# Side-chain replacements in a nanobody against a Fusobacterium DUF4907 protein

Target, a DUF4907 domain-containing protein from Fusobacterium, possibly a single domain of it: MKKILGILTLGAILLGCNNQKVKEYQGVYTYGHEVRIFQDTKSNQGYWLYSDDDTLESLNRKLREEIETKGAVYPEVKLIIKGIDEGKATNGLAEPNDRKMKVIEYRIIDK

Starting nanobody (VHH): QVQLVESGGGSVQAGGSLRLSCAASGTISSINTLGWFRQAPGKEREGVAALLRGFGLTYYADSVKGRFTVSLDNAKNTVYLQMNSLKPEDTALYYCAALRRFRPRLLEPSEVDYWGQGTQVTVSA

A model of the two together, with the target as the first chain:
């Protein structure tokens, strides 16, 4: 296989460490006004969650209902996520070192 | 295993400014929310400002909004509280606080994992 350090070095410098590997994470997701933060239980690492499709938005709608109907303040939910750790944001926003995770699937842990 | 050391307190006339610093050391990678509390004589300790590490989100008590700004210098592991337009009612002992969890709101004292020793701010009329 390709083990060309030059190519890997160039890719890592330009994109940060691009990790395309889907992995499983367990932690607590906090949702609210301008907040989509998942804290991994094992690493304590925080991630800003998003998804390319309606996957995460379906969860966000449920949590928004709790805010609107029950007066919840930044509801939290325990999740198992299959996702991709994308490192710090490179989208050009004036952001404070956000670390992002793309959500592929999630499961709510009720108990 | 996290230590918090405040500095920058003092006396100032109403309308003046002060900047408090809180240097964090130890296992600081475990800290995700940082903030400031204050306690005036005879009153309960109350949250003043909170900051979510890594995301730059901040939260303030209504009484200080627009006058106080919390910030973090990651290179120095130091959280700051810039206090402008100070009023006599801002007189209090100010405490730095840290939590392992992300709490996107003002903190309650019971949620705090680590406290500093406090620094006095006195604002004269």
């Amino acid at each position: 296989m390709k083990k060309i350090l030059g190519i890997l070095t160039l890719g890592a410098i330009l994109l940060g460490c691009n990790n395309q590997k889907v992995k499983e994470y367990q932690g607590v997701y906090t949702y609210g006004h301008e907040v989509r933060i998942f804290q991994d239980t094992k690493s304590n690492q925080g991630y800003w969650l998003y998804s390319d499709d309606d996957t995460l938005e379906s969860l966000n709608r449920k949590l928004r209902e709790e805010i609107e109907t029950k007066g919840a303040v930044y509801p939290e939910v325990k999740l198992i996520i299959k996702g991709i750790d994308e490192g710090k944001a490179t989208n050009g926003l004036a952001e404070p070192n956000d670390r992002k995770m793309k959500v592929i699937e999630y499961r709510i842990i009720d108990k | 295993q996290v230590q918090l050391v405040e500095s920058g307190g003092g006396s100032v006339q109403a309308g003046g400014s002060l900047r408090l610093s809180c240097a964090a050391s130890g296992t600081i990678s475990s800290i995700n929310t940082l903030g400031w509390f204050r306690q005036a004589p005879g009153k309960e300790r109350e949250g003043v400002a909170a900051l979510l590490r890594g995301f730059g989100l901040t939260y303030y008590a209504d009484s200080v909004k627009g006058r106080f700004t919390v910030s973090l210098d990651n290179a120095k592991n130091t959280v700051y509280l810039q206090m402008n337009s100070l009023k006599p009612e801002d007189t209090a002992l100010y405490y730095c606080a840290a939590l392992r969890r992300f709490r996107p709101r003002l903190l309650e004292p019971s949620e705090v994992d680590y406290w500093g020793q406090g620094t006095q701010v006195t604002v004269s009329a």

Numbering runs sequentially along each chain and follows no antibody scheme. All structures are computed, and every verdict on binding comes from a prediction about the interface, with nothing measured.

The site consists mostly of target strands and their neighbouring loops. In the starting model, the binder's CDR1 hydrogen-bonds to target Asn44 through Ser30 and Asn32. In CDR2, Gly54 forms a backbone hydrogen bond with target Asp98, Leu57 rests on target Trp48, and Phe55 lies against target Ile37, Gly46, Tyr47, Trp48 and Asp98.

In CDR3, the backbones of Arg100 and Phe102 hydrogen-bond to target Gln39, while Arg101 and Arg103 form salt bridges with target Glu76. The Phe102 side chain covers target Ile37, Gln39 and Gly46, and Pro104 meets target Thr30, Val35 and Tyr74.

Each trial modifies the template, meaning the best design so far, and is compared with it. Replacements always refer to the binder.

## Trial 1: N32D, G54I, R100Y, R105N

Together, these replacements underperform the template by a wide margin in silico. The variant has no reliable docked model, so its contacts are unknown. In the template, Asn32, Gly54 and Arg100 hydrogen-bond to target Asn44, Asp98 and Gln39, respectively, while Arg105 grazes target Val73 and Tyr74. Aspartate lacks asparagine's side-chain donor, and isoleucine restricts a backbone more than glycine does, but no single cause can be isolated.

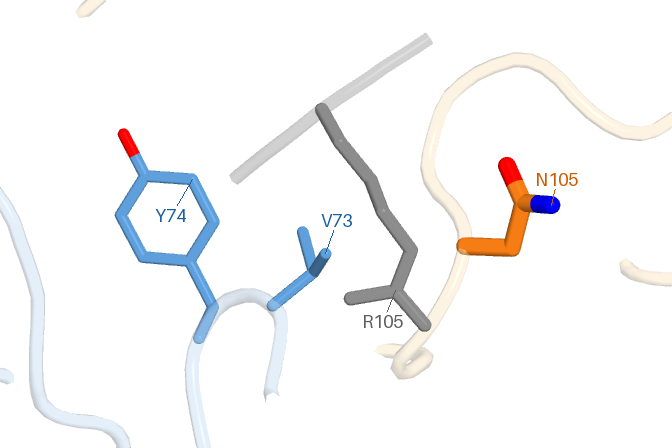
R105N near target Val73 and Tyr74, with the variant laid onto the earlier pose; in close-ups the old side chain is gray, the new one orange and target residues blue. In every panel, a dashed line is a polar contact in that particular model; only those that persist from model to model count as bonds in the text.

## Trial 2: L52F

L52F falls far short in silico. Leu52 in CDR2 only brushes target Ile37, and with phenylalanine there the binder cannot be placed with confidence. The larger, rigid ring may crowd the interface or distort the loop.

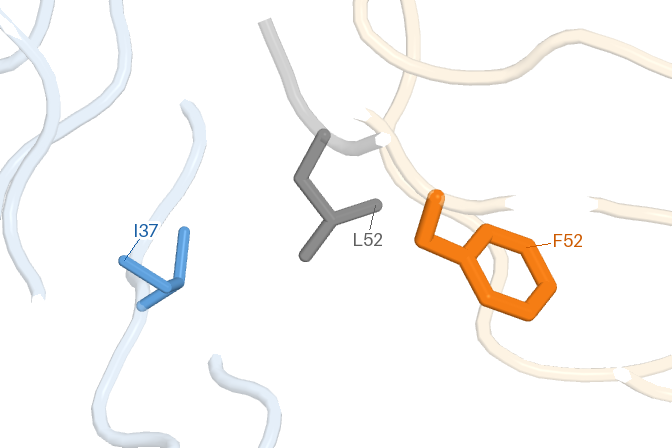
L52F beside target Ile37.

## Trial 3: G56I, L57Y

This pair underperforms heavily in silico and yields no trustworthy pose. In the template, Gly56 lightly contacts target Pro96 and Leu57 leans on target Trp48. Both replacements add bulk just after Phe55, which the loop may not accommodate, though either could be responsible.

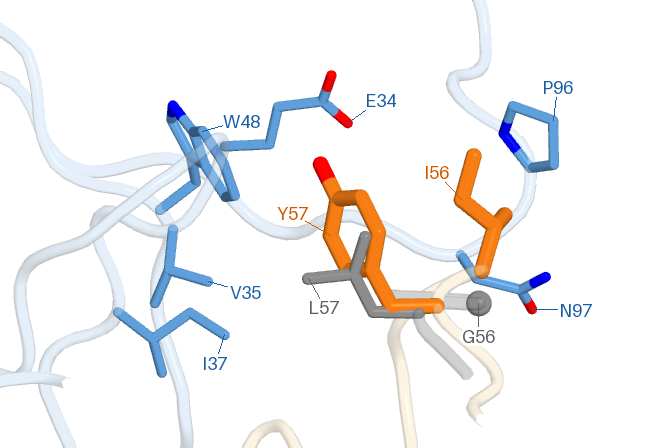
L57Y and G56I with target Glu34, Val35, Ile37, Trp48, Pro96 and Asn97.

## Trial 4: L57I, L99A, R100T, R103I

The variant outperforms the template in silico and takes its place. Ile57 only skims target Glu34 and Trp48, where leucine packed against Trp48. Position 99 has no consistent target contact before or after. Thr100 keeps the hydrogen bond to target Gln39, which uses the binder's backbone and so needs no arginine. Ile103 gives up the salt bridge to target Glu76.

These contacts do not explain the gain, but they suggest that a second salt bridge to Glu76 is dispensable.

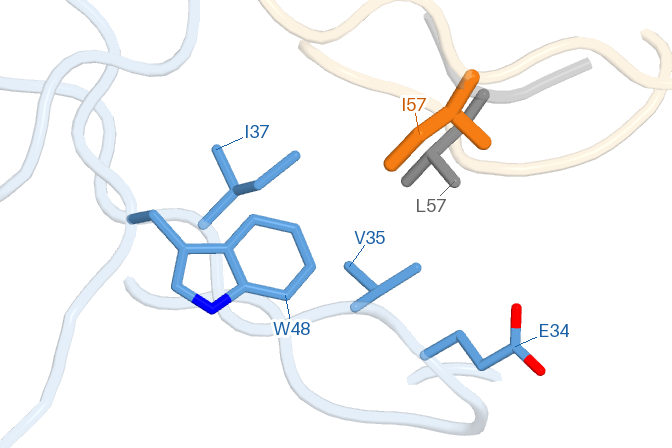
L57I with target Glu34, Val35, Ile37 and Trp48.

## Trial 5: F55V, P104K

In silico, F55V with P104K underperforms severely. No dependable pose emerges. Valine is probably too short to cover the patch around target Ile37 and Trp48 as Phe55 does. Lysine replaces the compact Pro104 ring, which sits on target Thr30, Val35 and Tyr74, with a flexible, charged chain. The two effects cannot be separated.

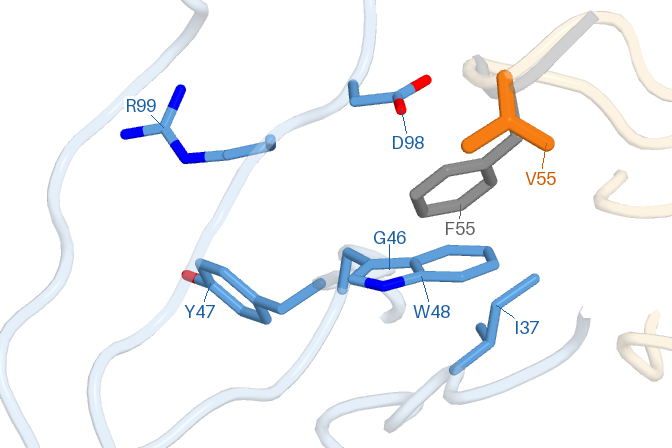
F55V, laid onto the earlier pose, with target Ile37, Gly46, Tyr47, Trp48, Asp98 and Arg99.

## Trial 6: F55W

On its own, F55W greatly underperforms the template in silico. The binding mode becomes uncertain even though the side chain stays aromatic. The space Phe55 fills, over target Gly46 and next to target Trp48, may be the wrong size or shape for an indole.

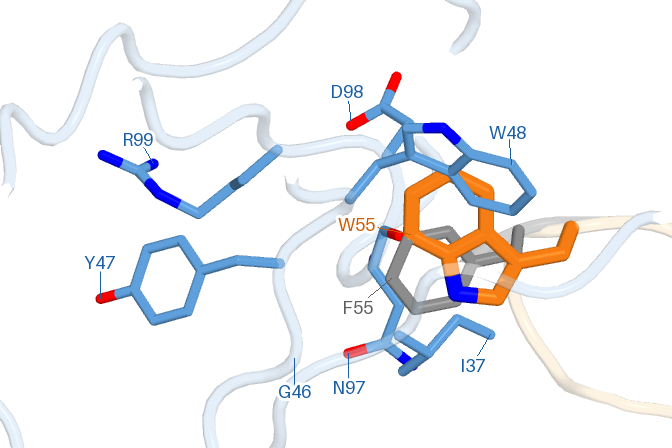
F55W with target Ile37, Gly46, Tyr47, Trp48, Asn97, Asp98 and Arg99.

## Trial 7: F55M, P104N

A large drop in silico follows these two replacements. The model cannot settle on a pose. Methionine is hydrophobic but lacks the flat face Phe55 presents to the target strands, and asparagine brings a polar amide where Pro104 meets target Val35 and Tyr74. Either or both may be costly.

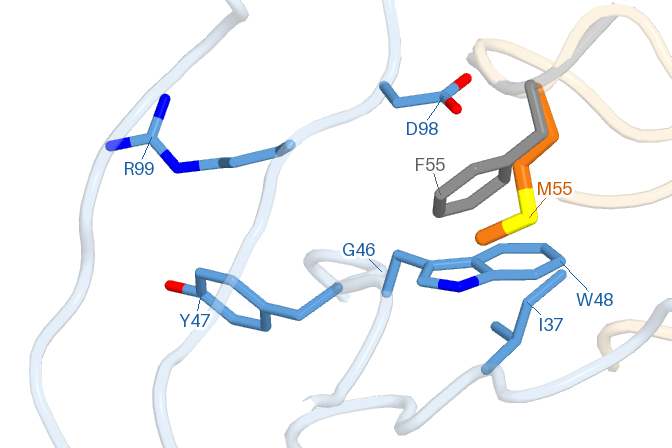
F55M, laid onto the earlier pose, with target Ile37, Gly46, Tyr47, Trp48, Asp98 and Arg99.

## Trial 8: S30E, I31L, R101K, F102M

This set underperforms by a long way in silico. The binder shifts on the target. Glu30 loses the backbone hydrogen bond to target Asn44, and Leu31 loses isoleucine's light touch on the same residue. Lys101 merely grazes target Gln39, with no salt bridge to target Glu76. Met102 retains phenylalanine's contacts with target Ile37, Gln39 and Gly46, including the backbone hydrogen bond. The lost polar contacts may matter, but it is unclear which replacement causes the shift.

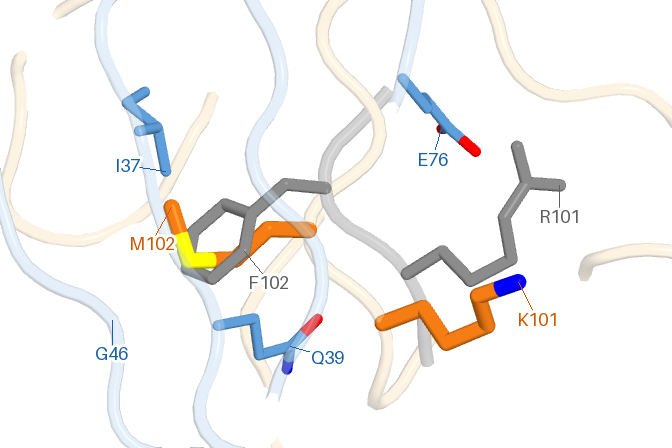
F102M and R101K with target Ile37, Gln39, Gly46 and Glu76.

## Trial 9: R101K, L107T

R101K with L107T outperforms in silico, and both enter the template. Here Lys101 preserves the salt bridge to target Glu76, so lysine alone is unlikely to explain its loss in trial 8. Position 107 has no persistent target contact as leucine or threonine. Elsewhere, binder Arg105 now packs against target Tyr74, perhaps through a small adjustment of CDR3. Neither replacement can be credited separately.

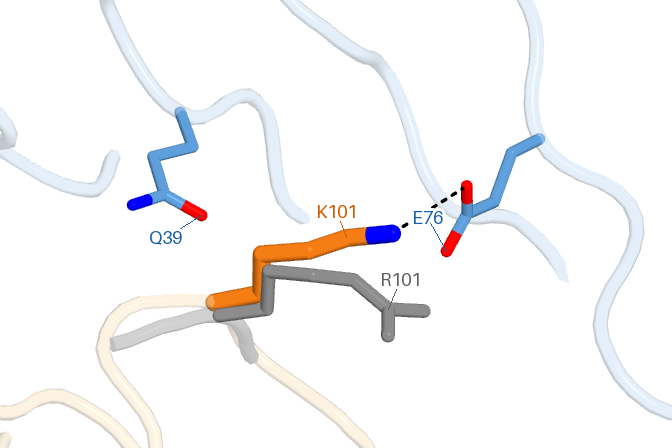
R101K with target Gln39 and Glu76.

## Trial 10: N32R

With N32R, the design underperforms sharply in silico. Asn32 hydrogen-bonds to both the backbone and side chain of target Asn44, whereas the longer arginine forms a salt bridge with target Glu76 in a displaced pose.

Binder Gly56 gains a backbone hydrogen bond to target Asp98, and Ile57 gains packing on target Trp48. However, the backbone bonds from binder Ser30 to target Asn44 and binder Thr100 to target Gln39 disappear, as does Phe55's packing on Asp98. The new salt bridge apparently cannot make up for the disrupted network.

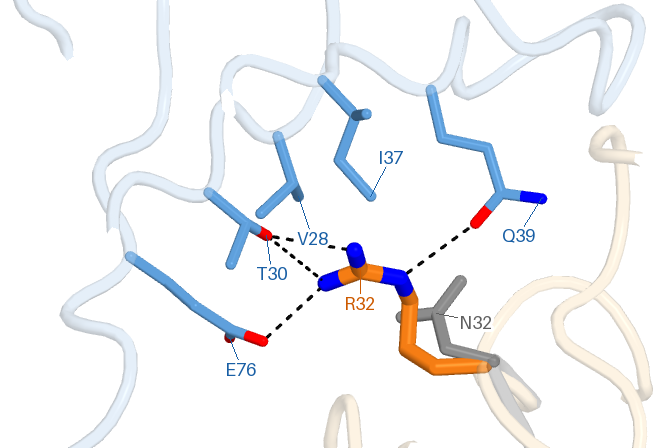
N32R with target Val28, Thr30, Ile37, Gln39 and Glu76, with the old binder laid onto the new pose.

## Trial 11: I57L, K101R, T107L, S110D

These four replacements underperform the template in silico. In the current template Ile57 packs against target Val35, while Leu57 makes only glancing contact with target Glu34, Val35, Ile37 and Trp48. Arg101 keeps the salt bridge to target Glu76, and positions 107 and 110 remain without stable target contacts. Binder Arg105 loses its packing on target Tyr74. Looser packing at these two spots is a plausible cause.

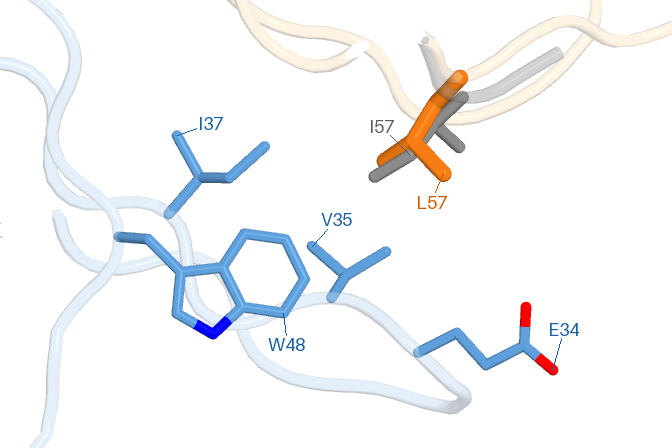
I57L with target Glu34, Val35, Ile37 and Trp48.

## Trial 12: I57L, T100R, K101R, T107L

Restoring these four starting residues gives a design that underperforms in silico. Leu57 again trades packing on target Val35 for faint contacts. Arg100 keeps the backbone bond to target Gln39, Arg101 still pairs with target Glu76, and Leu107 makes no lasting contact. Isoleucine's branching near the backbone may suit Val35 better, but I57L is never tested alone.

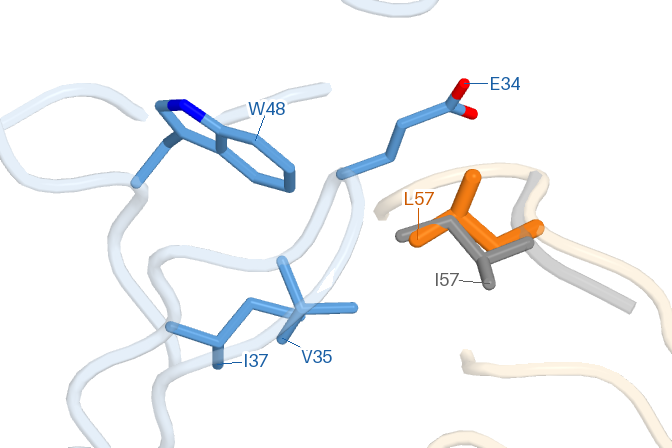
I57L among target Glu34, Val35, Ile37 and Trp48.

## Trial 13: L52Y, G54L, F55Y, P104M

The combination underperforms drastically in silico, and its placement on the target is unresolved. In the template, Leu52 sits at the edge of target Ile37, and Gly54 lightly touches target Asn97 and Asp98. Enlarging both and adding a hydroxyl to Phe55 could crowd CDR2, while Met104 removes proline's constraint on CDR3. The individual contributions are unknown.

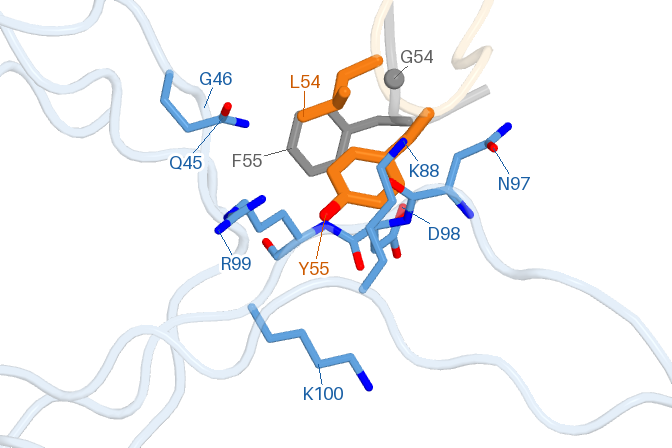
F55Y and G54L, laid onto the earlier pose, with target Gln45, Gly46, Lys88, Asn97, Asp98, Arg99 and Lys100.

## Trial 14: I31T

I31T outperforms the template in silico and is carried forward. Ile31 has only marginal contact with target Asn44, and Thr31 has no regular target contact. Binder Ser30 loses its backbone hydrogen bond to Asn44, and binder Asn32 keeps only its bond to the Asn44 backbone. The contacts do not account for the improvement. A small polar residue may simply suit this part of CDR1 better.

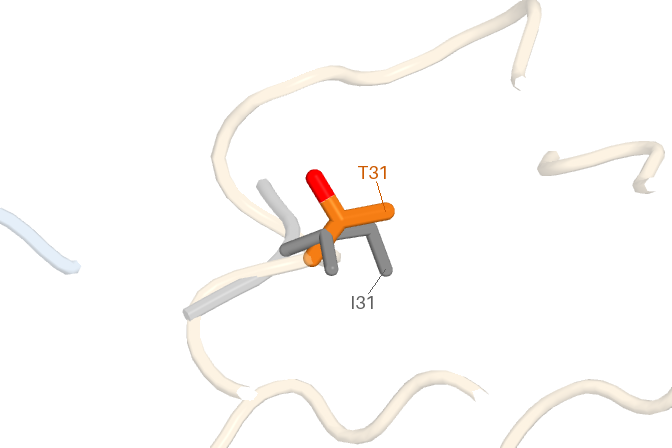
I31T, with no target residue close enough to be drawn.

## Trial 15: F55L

In silico, this single replacement leaves the design far behind the template. No convincing pose is found. Leucine remains hydrophobic but probably cannot reproduce the ring's broad contact with target Ile37, Gly46, Tyr47, Trp48 and Asp98. Taken with F55W, this suggests that shape matters as well as hydrophobicity.

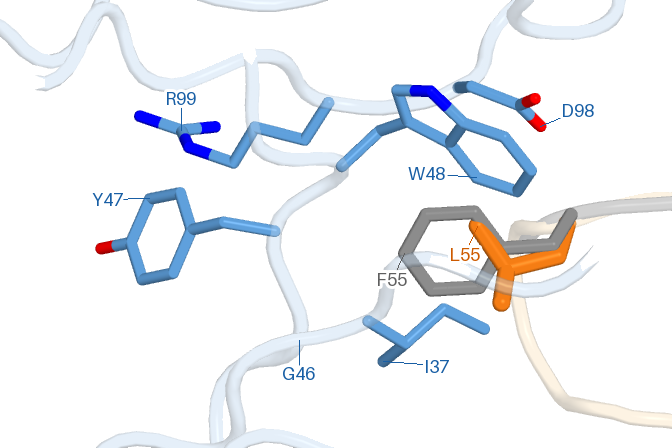
F55L, laid onto the earlier pose, with target Ile37, Gly46, Tyr47, Trp48, Asp98 and Arg99.

## Trial 16: T100N

T100N underperforms in silico. Asn100 keeps the backbone hydrogen bond to target Gln39, and binder Ser30 even regains its bond to target Asn44, so the contacts leave the decline unexplained. Threonine's branched side chain may support the extended backbone here better than asparagine or arginine does.

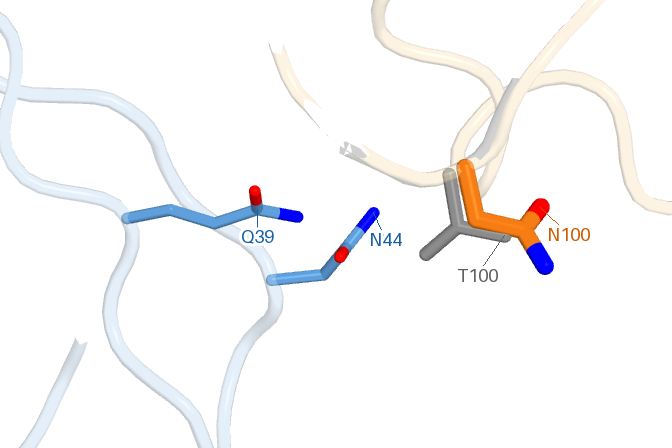
T100N with target Gln39 and Asn44.

## Trial 17: P104V

With valine at position 104, the variant underperforms the template in silico. Val104 holds on to target Val35 and Tyr74 but loses proline's contact with target Thr30. Binder Arg105 gains packing on target Val73, while binder Ser29 loses a backbone hydrogen bond to target Asn44. Proline probably offers both a closer fit and a stiffer loop.

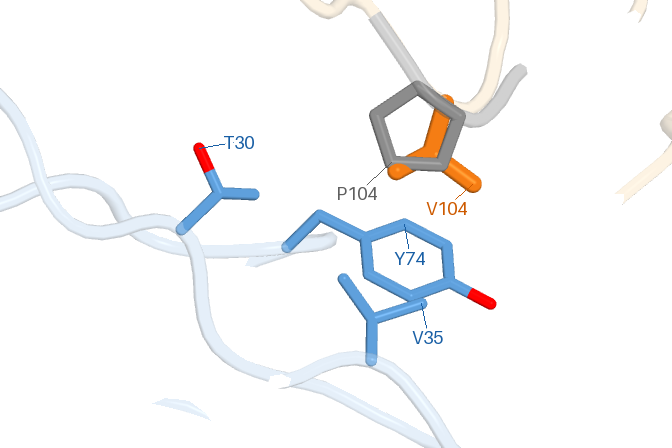
P104V with target Thr30, Val35 and Tyr74.

## Trial 18: F55V, A99L, T100K, K101R

This variant underperforms very substantially in silico and has no credible pose. Leucine at 99 and arginine at 101 both occur in designs that dock, while Lys100 is untested alone. The likeliest cause is losing the Phe55 ring from the patch around target Ile37 and Trp48, since every variant without it lacks a reliable pose.

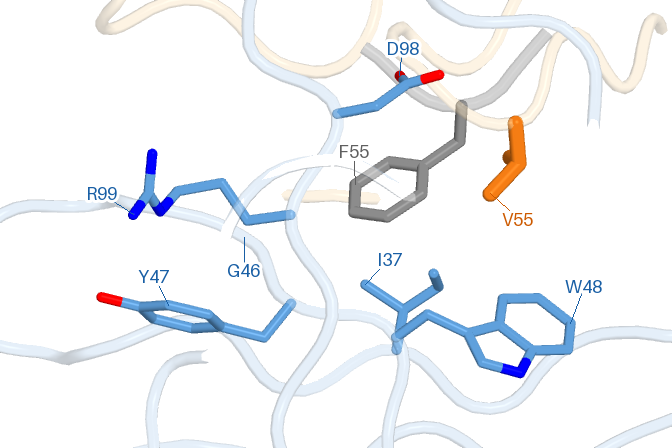
F55V with target Ile37, Gly46, Tyr47, Trp48, Asp98 and Arg99.

## The final design

The best design is the template from trial 14, carrying I31T, L57I, L99A, R100T, R101K, R103I and L107T. It far outperforms the starting nanobody in silico, and its interface is predicted with confidence.

Final sequence: QVQLVESGGGSVQAGGSLRLSCAASGTISSTNTLGWFRQAPGKEREGVAALLRGFGITYYADSVKGRFTVSLDNAKNTVYLQMNSLKPEDTALYYCAAATKFIPRLTEPSEVDYWGQGTQVTVSA

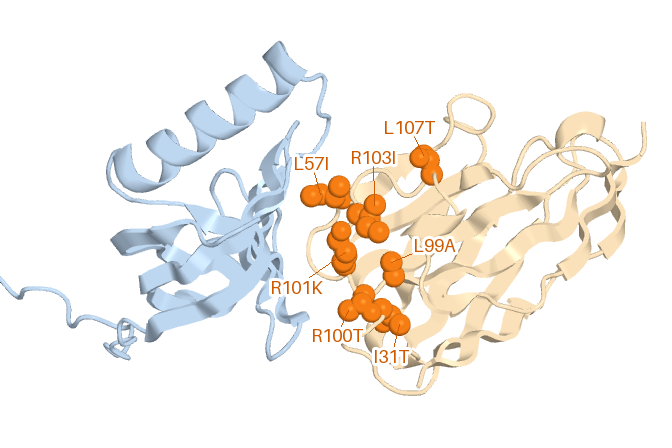
The whole final complex, with the target pale blue, the binder pale orange and side chains that differ from the start as orange spheres.

## What this target wants from a binder

The predictions favor phenylalanine at binder position 55, spanning target Ile37, Gly46, Tyr47, Trp48 and Asp98. Phe102 covers the adjoining surface at target Ile37, Gln39 and Gly46, although it is never varied alone. Proline is preferred at 104, against target Thr30, Val35 and Tyr74, with binder Arg105 also resting on Tyr74.

Around this core, the favored design bonds to target Gln39 through the backbones of Thr100 and Phe102, and to target Glu76 through one positive side chain, Lys101. Binder Asn32 and the Ser29 backbone hold target Asn44. Threonine is preferred at 31 and 100, and isoleucine at 57 has weaker support from combined replacements.

The predictions argue against replacing Phe55, adding bulk at CDR2 positions 52, 54 and 56 (isolated only for 52), or placing arginine at 32. An extra salt bridge or hydrogen bond does not by itself improve predicted binding, and every gain here leaves Phe55, Phe102 and Pro104 in place.